# Fitting a helical minibinder to a Treponema regulator

How can two helices cover exposed tryptophan, methionine and proline side chains while also satisfying the charged residues and backbone groups around them? That is the problem posed by a site of strands and loops on a helix-turn-helix transcriptional regulator from Treponema.

Target sequence: MTKVFYEQKADIPKTDSSKPVRETQQRGTIVFPLQYNLCNTENPSYDLWMHWHTEFEIIHIISGTYNISLENHDFHLSKGDLCIIPGKMIHGDAPVKGSSLYESIVFDIELLRLHSFSPDLFINDILNGNTILENQIKFEKDSDFAQTTDILFSVLKGKPNGYDIISAGLLMVLFGLIKKHGLYTEKRIMPAHKRVRSEQLDLVLNLIRKNYDQNLTLEEMSKIAGLSPKYFCRIFREMTERSPIEYLNWFRVNRACALLRETNDKLPDIAFNCGFNDFSYFIKTFRRYKGMTPLKYRNFDPLRDKNSAVELKDDDSQFEE

Starting binder, 63 residues: MKKSKKTKEAERQYRIRNYAKQIEYIEAQLEEAIKTGADPEEIEMIRKMLEIVREFLERVLAE

This is the structural model for those sequences.
């Protein structure tokens, strides 16, 4: 592996008027939705037009200098720098882009959730705009940032056995280091009522964790929070980016994924055991959150079949014809 | 460190053409999104992107 841009990257296509300005492509595999890119600005076919996507992106400069525009602000990135691009932020090559080899990852920030309010509060504050991350991070070669970054990108490039767990964990560490080092600005002082609400929301998240398979209602959840249903729904969405019912259904789908991997139970029984009362609604909701049907998900999980060596597809073009 | 005047002008002209192409592309995407009734948030993002790239072109033209 040399210093030159190699292979395959099917990176962001550069230049075609048929190309949407919003990227909606599947990132990584269905089981692990994270996309790694290697980019050489000196490649004759390189040209990163302004675009956006809902996923977060982290850029790491391997060599040279790269100038990127995040909305209307230019950033001069040099070797070793990280650039953090929050979801929905318009970005592309600056007018003078420089000469660089860089790598990036595009990932769903939901990979970082621990399903506990306190750690998830930081993620939620980033998503709702109350916490503004520093976009450019410079760090010393022997720092905790450098060590984390080196392993993260090495694992994502090489994809050794276990890379999915390792990279998810290292992404959590990286965001923890951002928090530890204060590499963000608060839009406002965290008010005392917001901290009290975090304790109330933890009660609701615990209720969901313990009772997702039951008929939980908005009214029951709001009573546990000590809030009116209307006010509870607003605060829950502000703090989690989901309504209480959306969060419950998302949790149920994730539990269904575990049962699909770990058992041979029939799909209607899995839906019922996860708290869905309507099998058609389960299928619809599962597809919404996983991008495929439960049956397809079960059949593509290599962990269910110990003799399977089948590589999961990154691309569903075989289904679209 | 120092490029010839011809090289700097050629690079400037490339950037002008590149931004003009991007603007055409974004305008076509905006027209299609409006025609097909895309989500208002998506339309707003496309409009914002168009404004940004137009500003970049203005900066290059003013050099």
């Amino acid at each position: 592996m040399t210093k030159v841009f190699y292979e395959q990257k099917a990176d962001i296509p550069k230049t075609d008027s048929s190309k949407p300005v919003r990227e909606t492509q599947q990132r990584g595999t269905i089981v692990f939705p994270l996309q790694y890119n290697l980019c050489n600005t000196e490649n004759p076919s390189y040209d990163l037009w302004m675009h956006w996507h809902t996923e977060f992106e982290i850029i790491h400069i391997i060599s040279g200098t790269y100038n990127i525009s995040l909305e209307n602000h230019d950033f001069h990135l040099s070797k070793g720098d990280l650039c953090i691009i929050p979801g929905k932020m318009i970005h592309g090559d600056a007018p003078v882009k420089g000469s660089s080899l860089y790598e990036s990852i595009v990932f769903d920030i939901e990979l970082l959730r621990l399903h506990s309010f306190s750690p998830d509060l930081f993620i939620n504050d980033i998503l709702n705009g109350n916490t503004i991350l520093e976009n450019q991070i410079k760090f010393e070669k022997d720092s905790d940032f450098a060590q984390t970054t080196d392993i993260l990108f090495s694992v994502l490039k090489g994809k050794p056995n276990g890379y999915d767990i390792i990279s998810a964990g290292l992404l959590m560490v990286l965001f923890g280091l951002i928090k530890k080092h204060g590499l963000y600005t608060e839009k406002r002082i965290m008010p005392a009522h917001k901290r009290v609400r975090s304790e109330q929301l933890d009660l609701v998240l615990n209720l969901i964790r313990k009772n997702y398979d039951q008929n939980l209602t908005l009214e029951e959840m709001s009573k546990i929070a000590g809030l009116s249903p209307k006010y509870f729904c607003r605060i829950f969405r502000e703090m989690t980016e989901r309504s209480p019912i959306e969060y419950l259904n998302w949790f149920r789908v994730n539990r269904a994924c575990a049962l699909l991997r770990e058992t041979n139970d029939k799909l209607p029984d899995i839906a019922f055991n996860c708290g869905f009362n309507d099998f058609s609604y389960f299928i619809k909701t599962f597809r919404r959150y996983k991008g495929m049907t439960p049956l397809k998900y079960r059949n593509f999980d290599p962990l269910r079949d110990k003799n399977s060596a089948v590589e999961l597809k990154d691309d569903d073009s075989q289904f679209e014809e | 460190m120092k490029k010839s005047k011809k090289t700097k002008e050629a690079e400037r002209q490339y950037r002008i053409r590149n931004y003009a192409k991007q603007i055409e592309y974004i305008e076509a995407q905006l027209e299609e999104a409006i025609k097909t009734g895309a989500d208002p948030e998506e339309i707003e993002m496309i409009r914002k992107m168009l404004e940004i790239v137009r500003e970049f072109l203005e900066r290059v033209l003013a050099e």

All structures and outcomes here are computed, and none has been checked by experiment.

At the start, binder helix 1 lies against target loop residues, including V21, W49 and P95. Helix 2 covers target M50, W52 and I90 and forms salt bridges with target E71, D74 and K88. Each variant is made from, and compared with, the best design so far, called the incumbent.

## I52V

What does removing one carbon from binder I52, on helix 2, do? The replacement is predicted to be deleterious. Isoleucine rests against target E71 and I90, whereas valine reaches only E71. The lost nonpolar contact probably explains the cost, and the starting design stays.

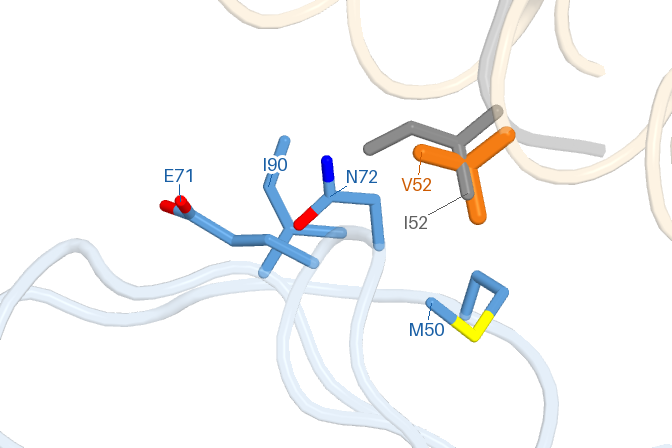
I52V is shown with the old side chain gray, the new one orange and target M50, E71, N72 and I90 blue. Here and below, any dashes link polar atoms that lie close in one sampled model; the text counts only contacts that most of the models share.

## E55N

Does it matter if binder E55, on helix 2, becomes an uncharged amide? The prediction is neutral. Both side chains merely graze target N72, so there is little to gain or lose. The replacement is not kept.

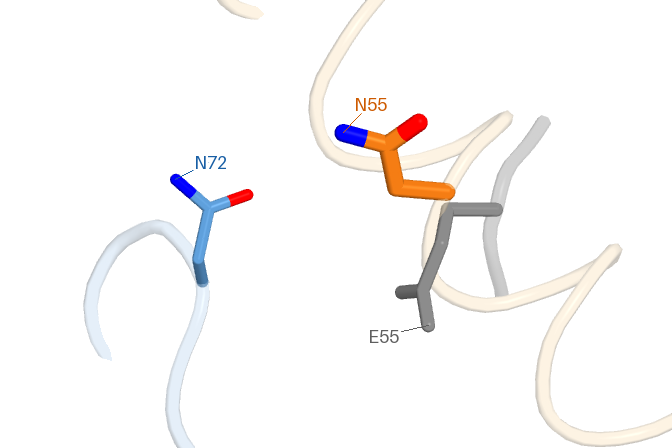
E55N is shown beside target N72.

## Y25H

How does histidine compare with tyrosine at binder position 25, on helix 1? This variant is predicted to bind more tightly and becomes the incumbent. Tyrosine lies along target S18 to V21 and W49, with a hydrogen bond to the K19 backbone. Histidine retains that bond and the W49 contact, but leans against target T15 and D16 and bonds to the D16 backbone. A less bulky side chain may suit this loop.

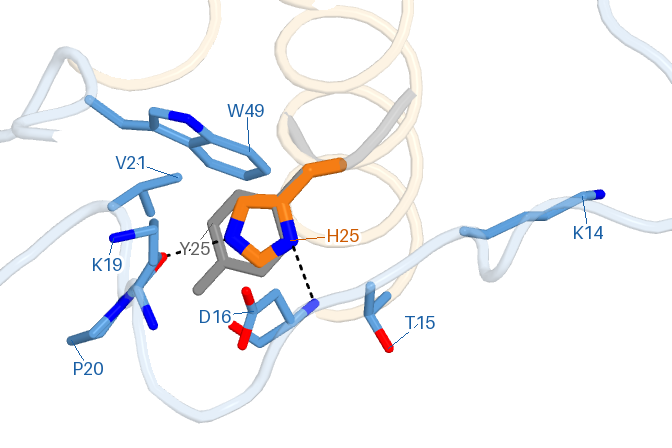
Y25H is shown near target T15, D16, K19 and W49, with the old binder laid onto the new pose.

## I52V with H25 in place

How does valine at binder position 52 fare in this background? It is predicted to be strongly deleterious and is discarded. Contact with target I90 again disappears while E71 remains, although that does not explain why the penalty is larger.

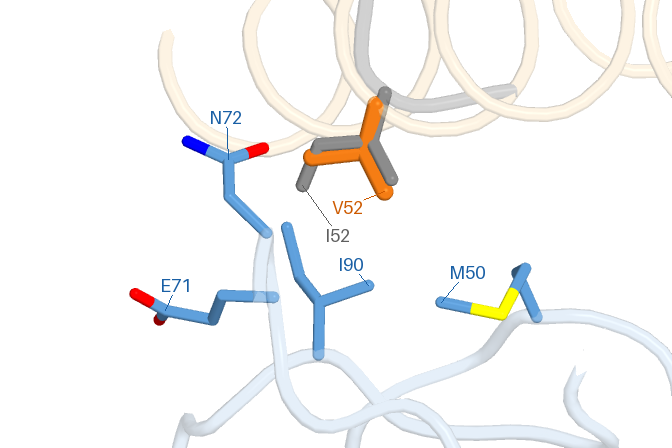
I52V is shown among target M50, E71, N72 and I90.

## H25I/K48N

What follows from replacing binder H25 with isoleucine and K48, on helix 2, with asparagine? Predicted binding is far weaker, and the incumbent stands. Isoleucine touches target S17 and W49, but its side chain cannot hydrogen-bond to the loop backbone. Asparagine gives up lysine's salt bridge to target E71 and only brushes I90. The binder also shifts, and neither replacement can be blamed alone.

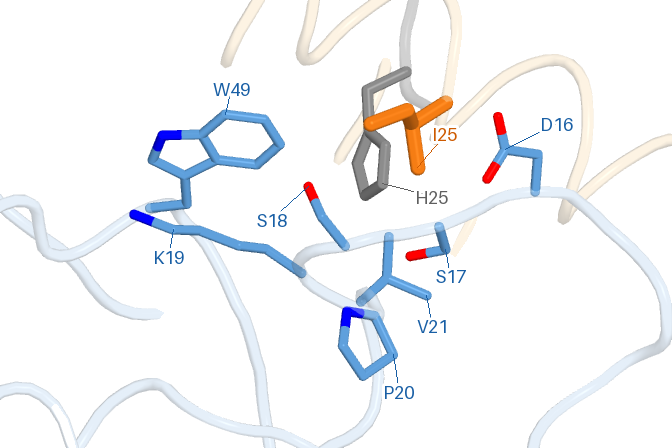
H25I is shown beside the target loop from D16 to V21 and W49.

## Q22E

What if binder Q22, on helix 1, keeps its shape but gains a negative charge? The variant is predicted to bind more weakly, so glutamine stays. Both residues contact target W49 and bond to the M50 backbone, though binder H25 loses touch with target T15 and D16. The direct contacts offer no explanation; perhaps a carboxylate is costly to shield from water here.

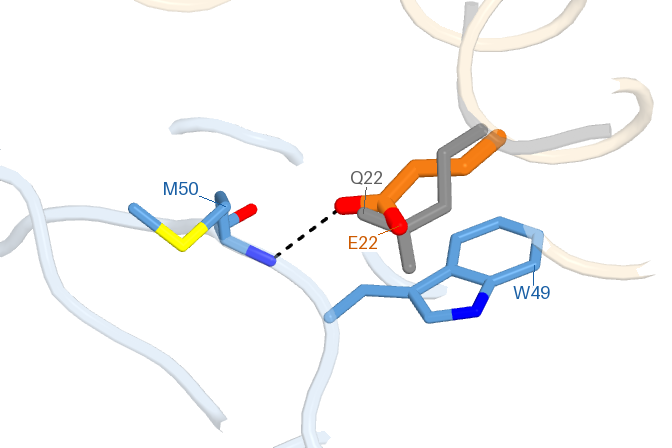
Q22E is shown with target W49 and M50.

## N18W

How does the site respond to tryptophan in place of binder N18, on helix 1? The replacement is predicted to be beneficial and is carried forward. A hydrogen bond to target D47 gives way to packing against D93 and P95, while binder Y14 and R15 gain contacts with target P95 and V96, respectively. Aromatic rings pack well against proline, which may outweigh the contacts that binder F56 and R59 lose on helix 2.

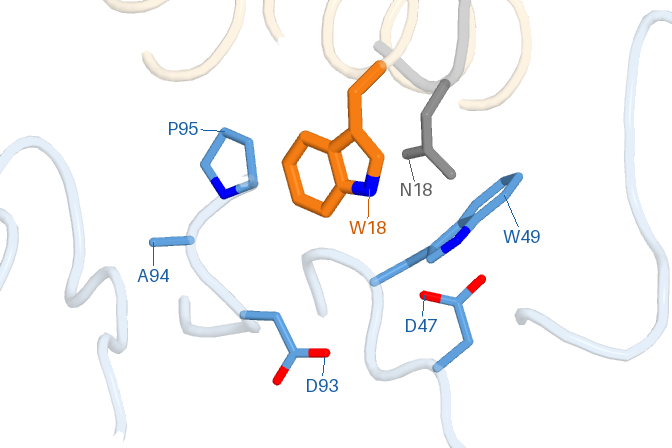
N18W is shown with target D47, W49, D93, A94 and P95.

## I52V with W18 and H25 in place

What does valine at binder position 52 do in this incumbent? Once more it is predicted to be deleterious, and isoleucine stays. Of isoleucine's target partners, now E71, N72 and I90, valine holds only E71. Losing I90 is the common thread across backgrounds.

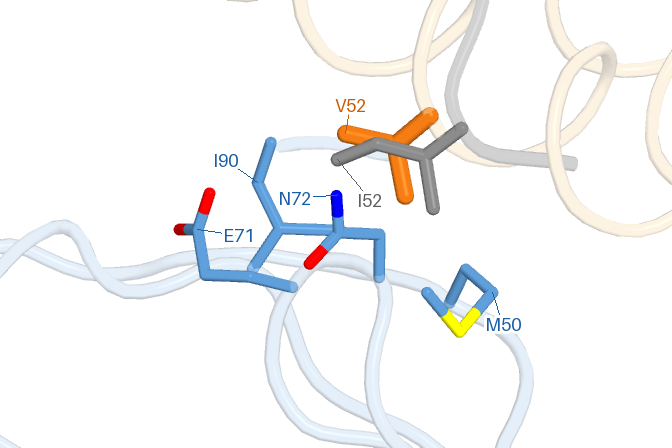
I52V is shown facing target M50, E71, N72 and I90.

## E55N/F56Y

What happens when binder E55N is paired with a hydroxyl added to neighbouring F56? The pair is predicted to bind more tightly, and both replacements join the incumbent. Position 55 still only grazes target N72. Phenylalanine contacts target S69 and N72 to D74. Tyrosine packs against target M50, S69 and N72, and hydrogen-bonds to D74 and the backbones of E71 and H73. Since E55N alone is neutral in the starting design, tyrosine is the likelier contributor, though it is not tested separately.

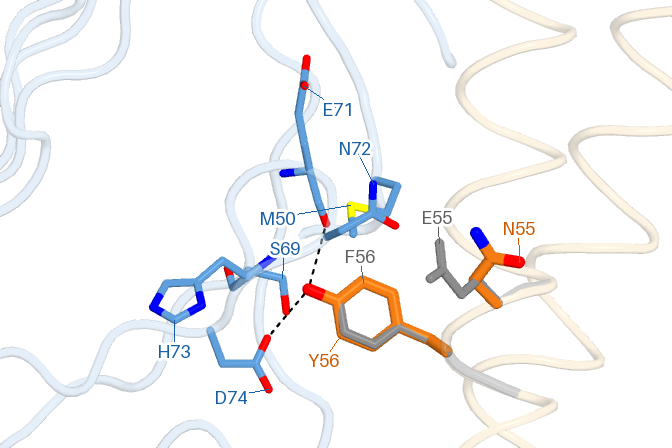
E55N/F56Y is shown near target M50, S69 and E71 to D74, with the old binder laid onto the new pose.

## Y56N

How does a small polar residue compare with binder Y56? Asparagine is predicted to be strongly deleterious and is dropped. It scarcely reaches target E71, tyrosine's packing and hydrogen bonds vanish, and the binder shifts. Polarity without reach appears insufficient.

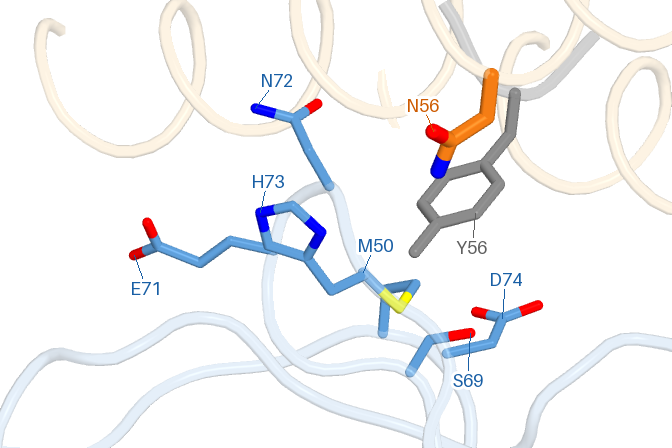
Y56N is shown with target M50, S69 and E71 to D74.

## H25A

What does trimming binder H25 to a methyl group do? Predicted binding is about the same, and the incumbent keeps histidine. Alanine loses target D16 and K19 and just skims W49, but binder Q29 gains contact with target P20 and bonds to the K19 and V21 backbones. Q29 may compensate, or histidine's earlier advantage may come mostly from removing tyrosine.

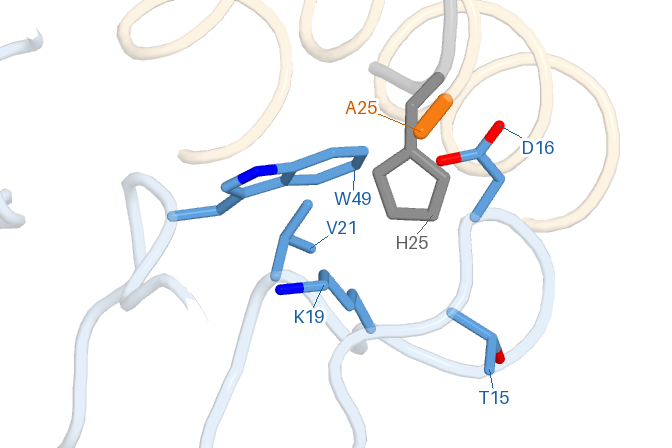
H25A is shown near target T15, D16, K19, V21 and W49.

## M49Q/Y56L

What if, on helix 2, binder M49 becomes polar and Y56 aliphatic? The variant is predicted to bind more weakly and is set aside. Glutamine keeps target V21 and I90 and bonds to the M50 backbone, but loses methionine's packing against M50, H51 and W52. Leucine contacts only target N72, without tyrosine's hydrogen bonds. Either loss could be responsible.

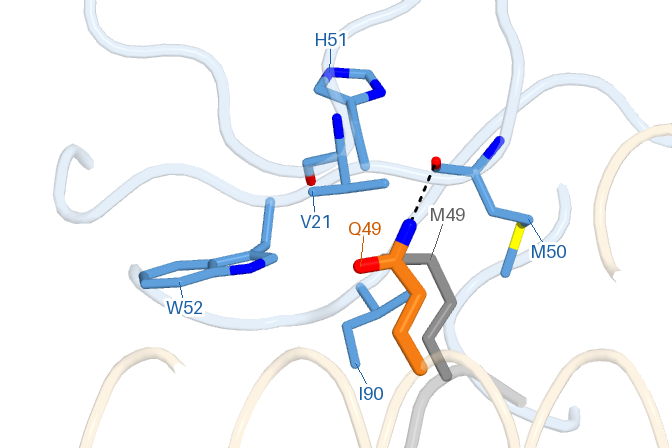
M49Q is shown among target V21, M50, H51, W52 and I90.

## I52N

How does an amide of similar size serve in place of binder I52? The model predicts much weaker binding, so isoleucine remains. Packing against target E71 and I90 dwindles to glancing contact, and the binder shifts, with W18 losing target D47 and W49. Together with the valine variants, this suggests a need for both reach and nonpolar character.

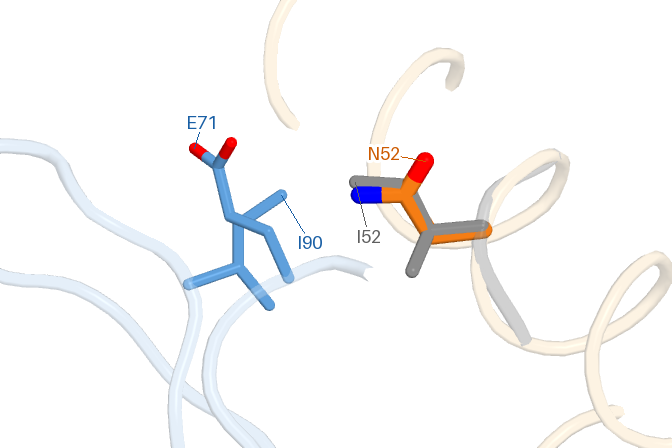
I52N is shown beside target E71 and I90, with the old binder laid onto the new pose.

## Q29I/E42K

What comes of making binder Q29 nonpolar on helix 1 and reversing the charge of E42 on helix 2? The combination is predicted to be neutral and is not adopted. Position 29 still contacts target V21. Lysine keeps target W52 but loses glutamate's salt bridge to R22. That bridge may matter little, or the replacements may offset each other.

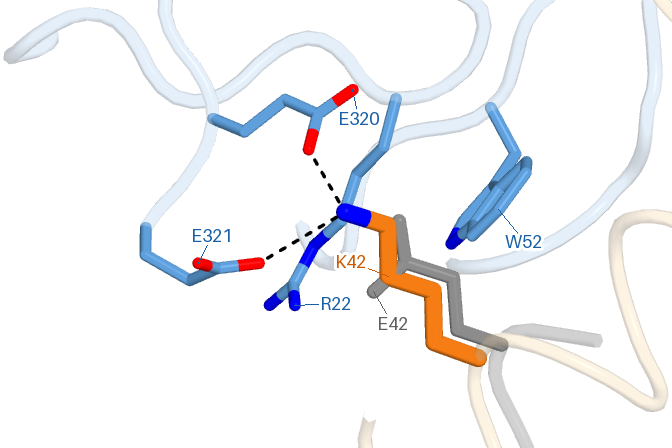
E42K is shown with target R22, W52, E320 and E321.

## N18W/Y25H/E55N/F56Y

The best design overall carries these four replacements and is predicted to bind far more tightly than the start, with a confidently modelled interface.

Final sequence: MKKSKKTKEAERQYRIRWYAKQIEHIEAQLEEAIKTGADPEEIEMIRKMLEIVRNYLERVLAE

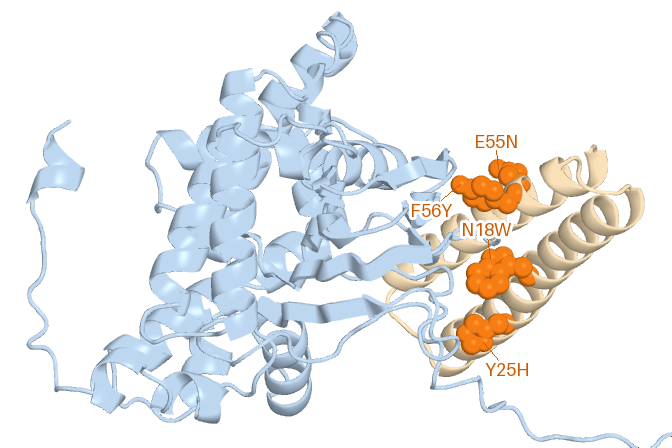
The final complex shows the target in pale blue and the binder in pale orange, with N18W/Y25H/E55N/F56Y as orange spheres.

On binder helix 1, the predictions favor tryptophan at 18 against target P95, and uncharged glutamine at 22 beside target W49 and M50. At binder position 25 they prefer histidine to tyrosine, with alanine doing about as well as histidine.

On helix 2, they favor isoleucine at 52, long enough to reach target I90, and tyrosine at 56, combining ring packing with hydrogen bonds around target E71 to D74. They also support keeping binder K48 and M49, although that evidence comes only from paired replacements.

They disfavor a shorter or polar side chain at binder position 52, a small amide at 56 and a negative charge at 22.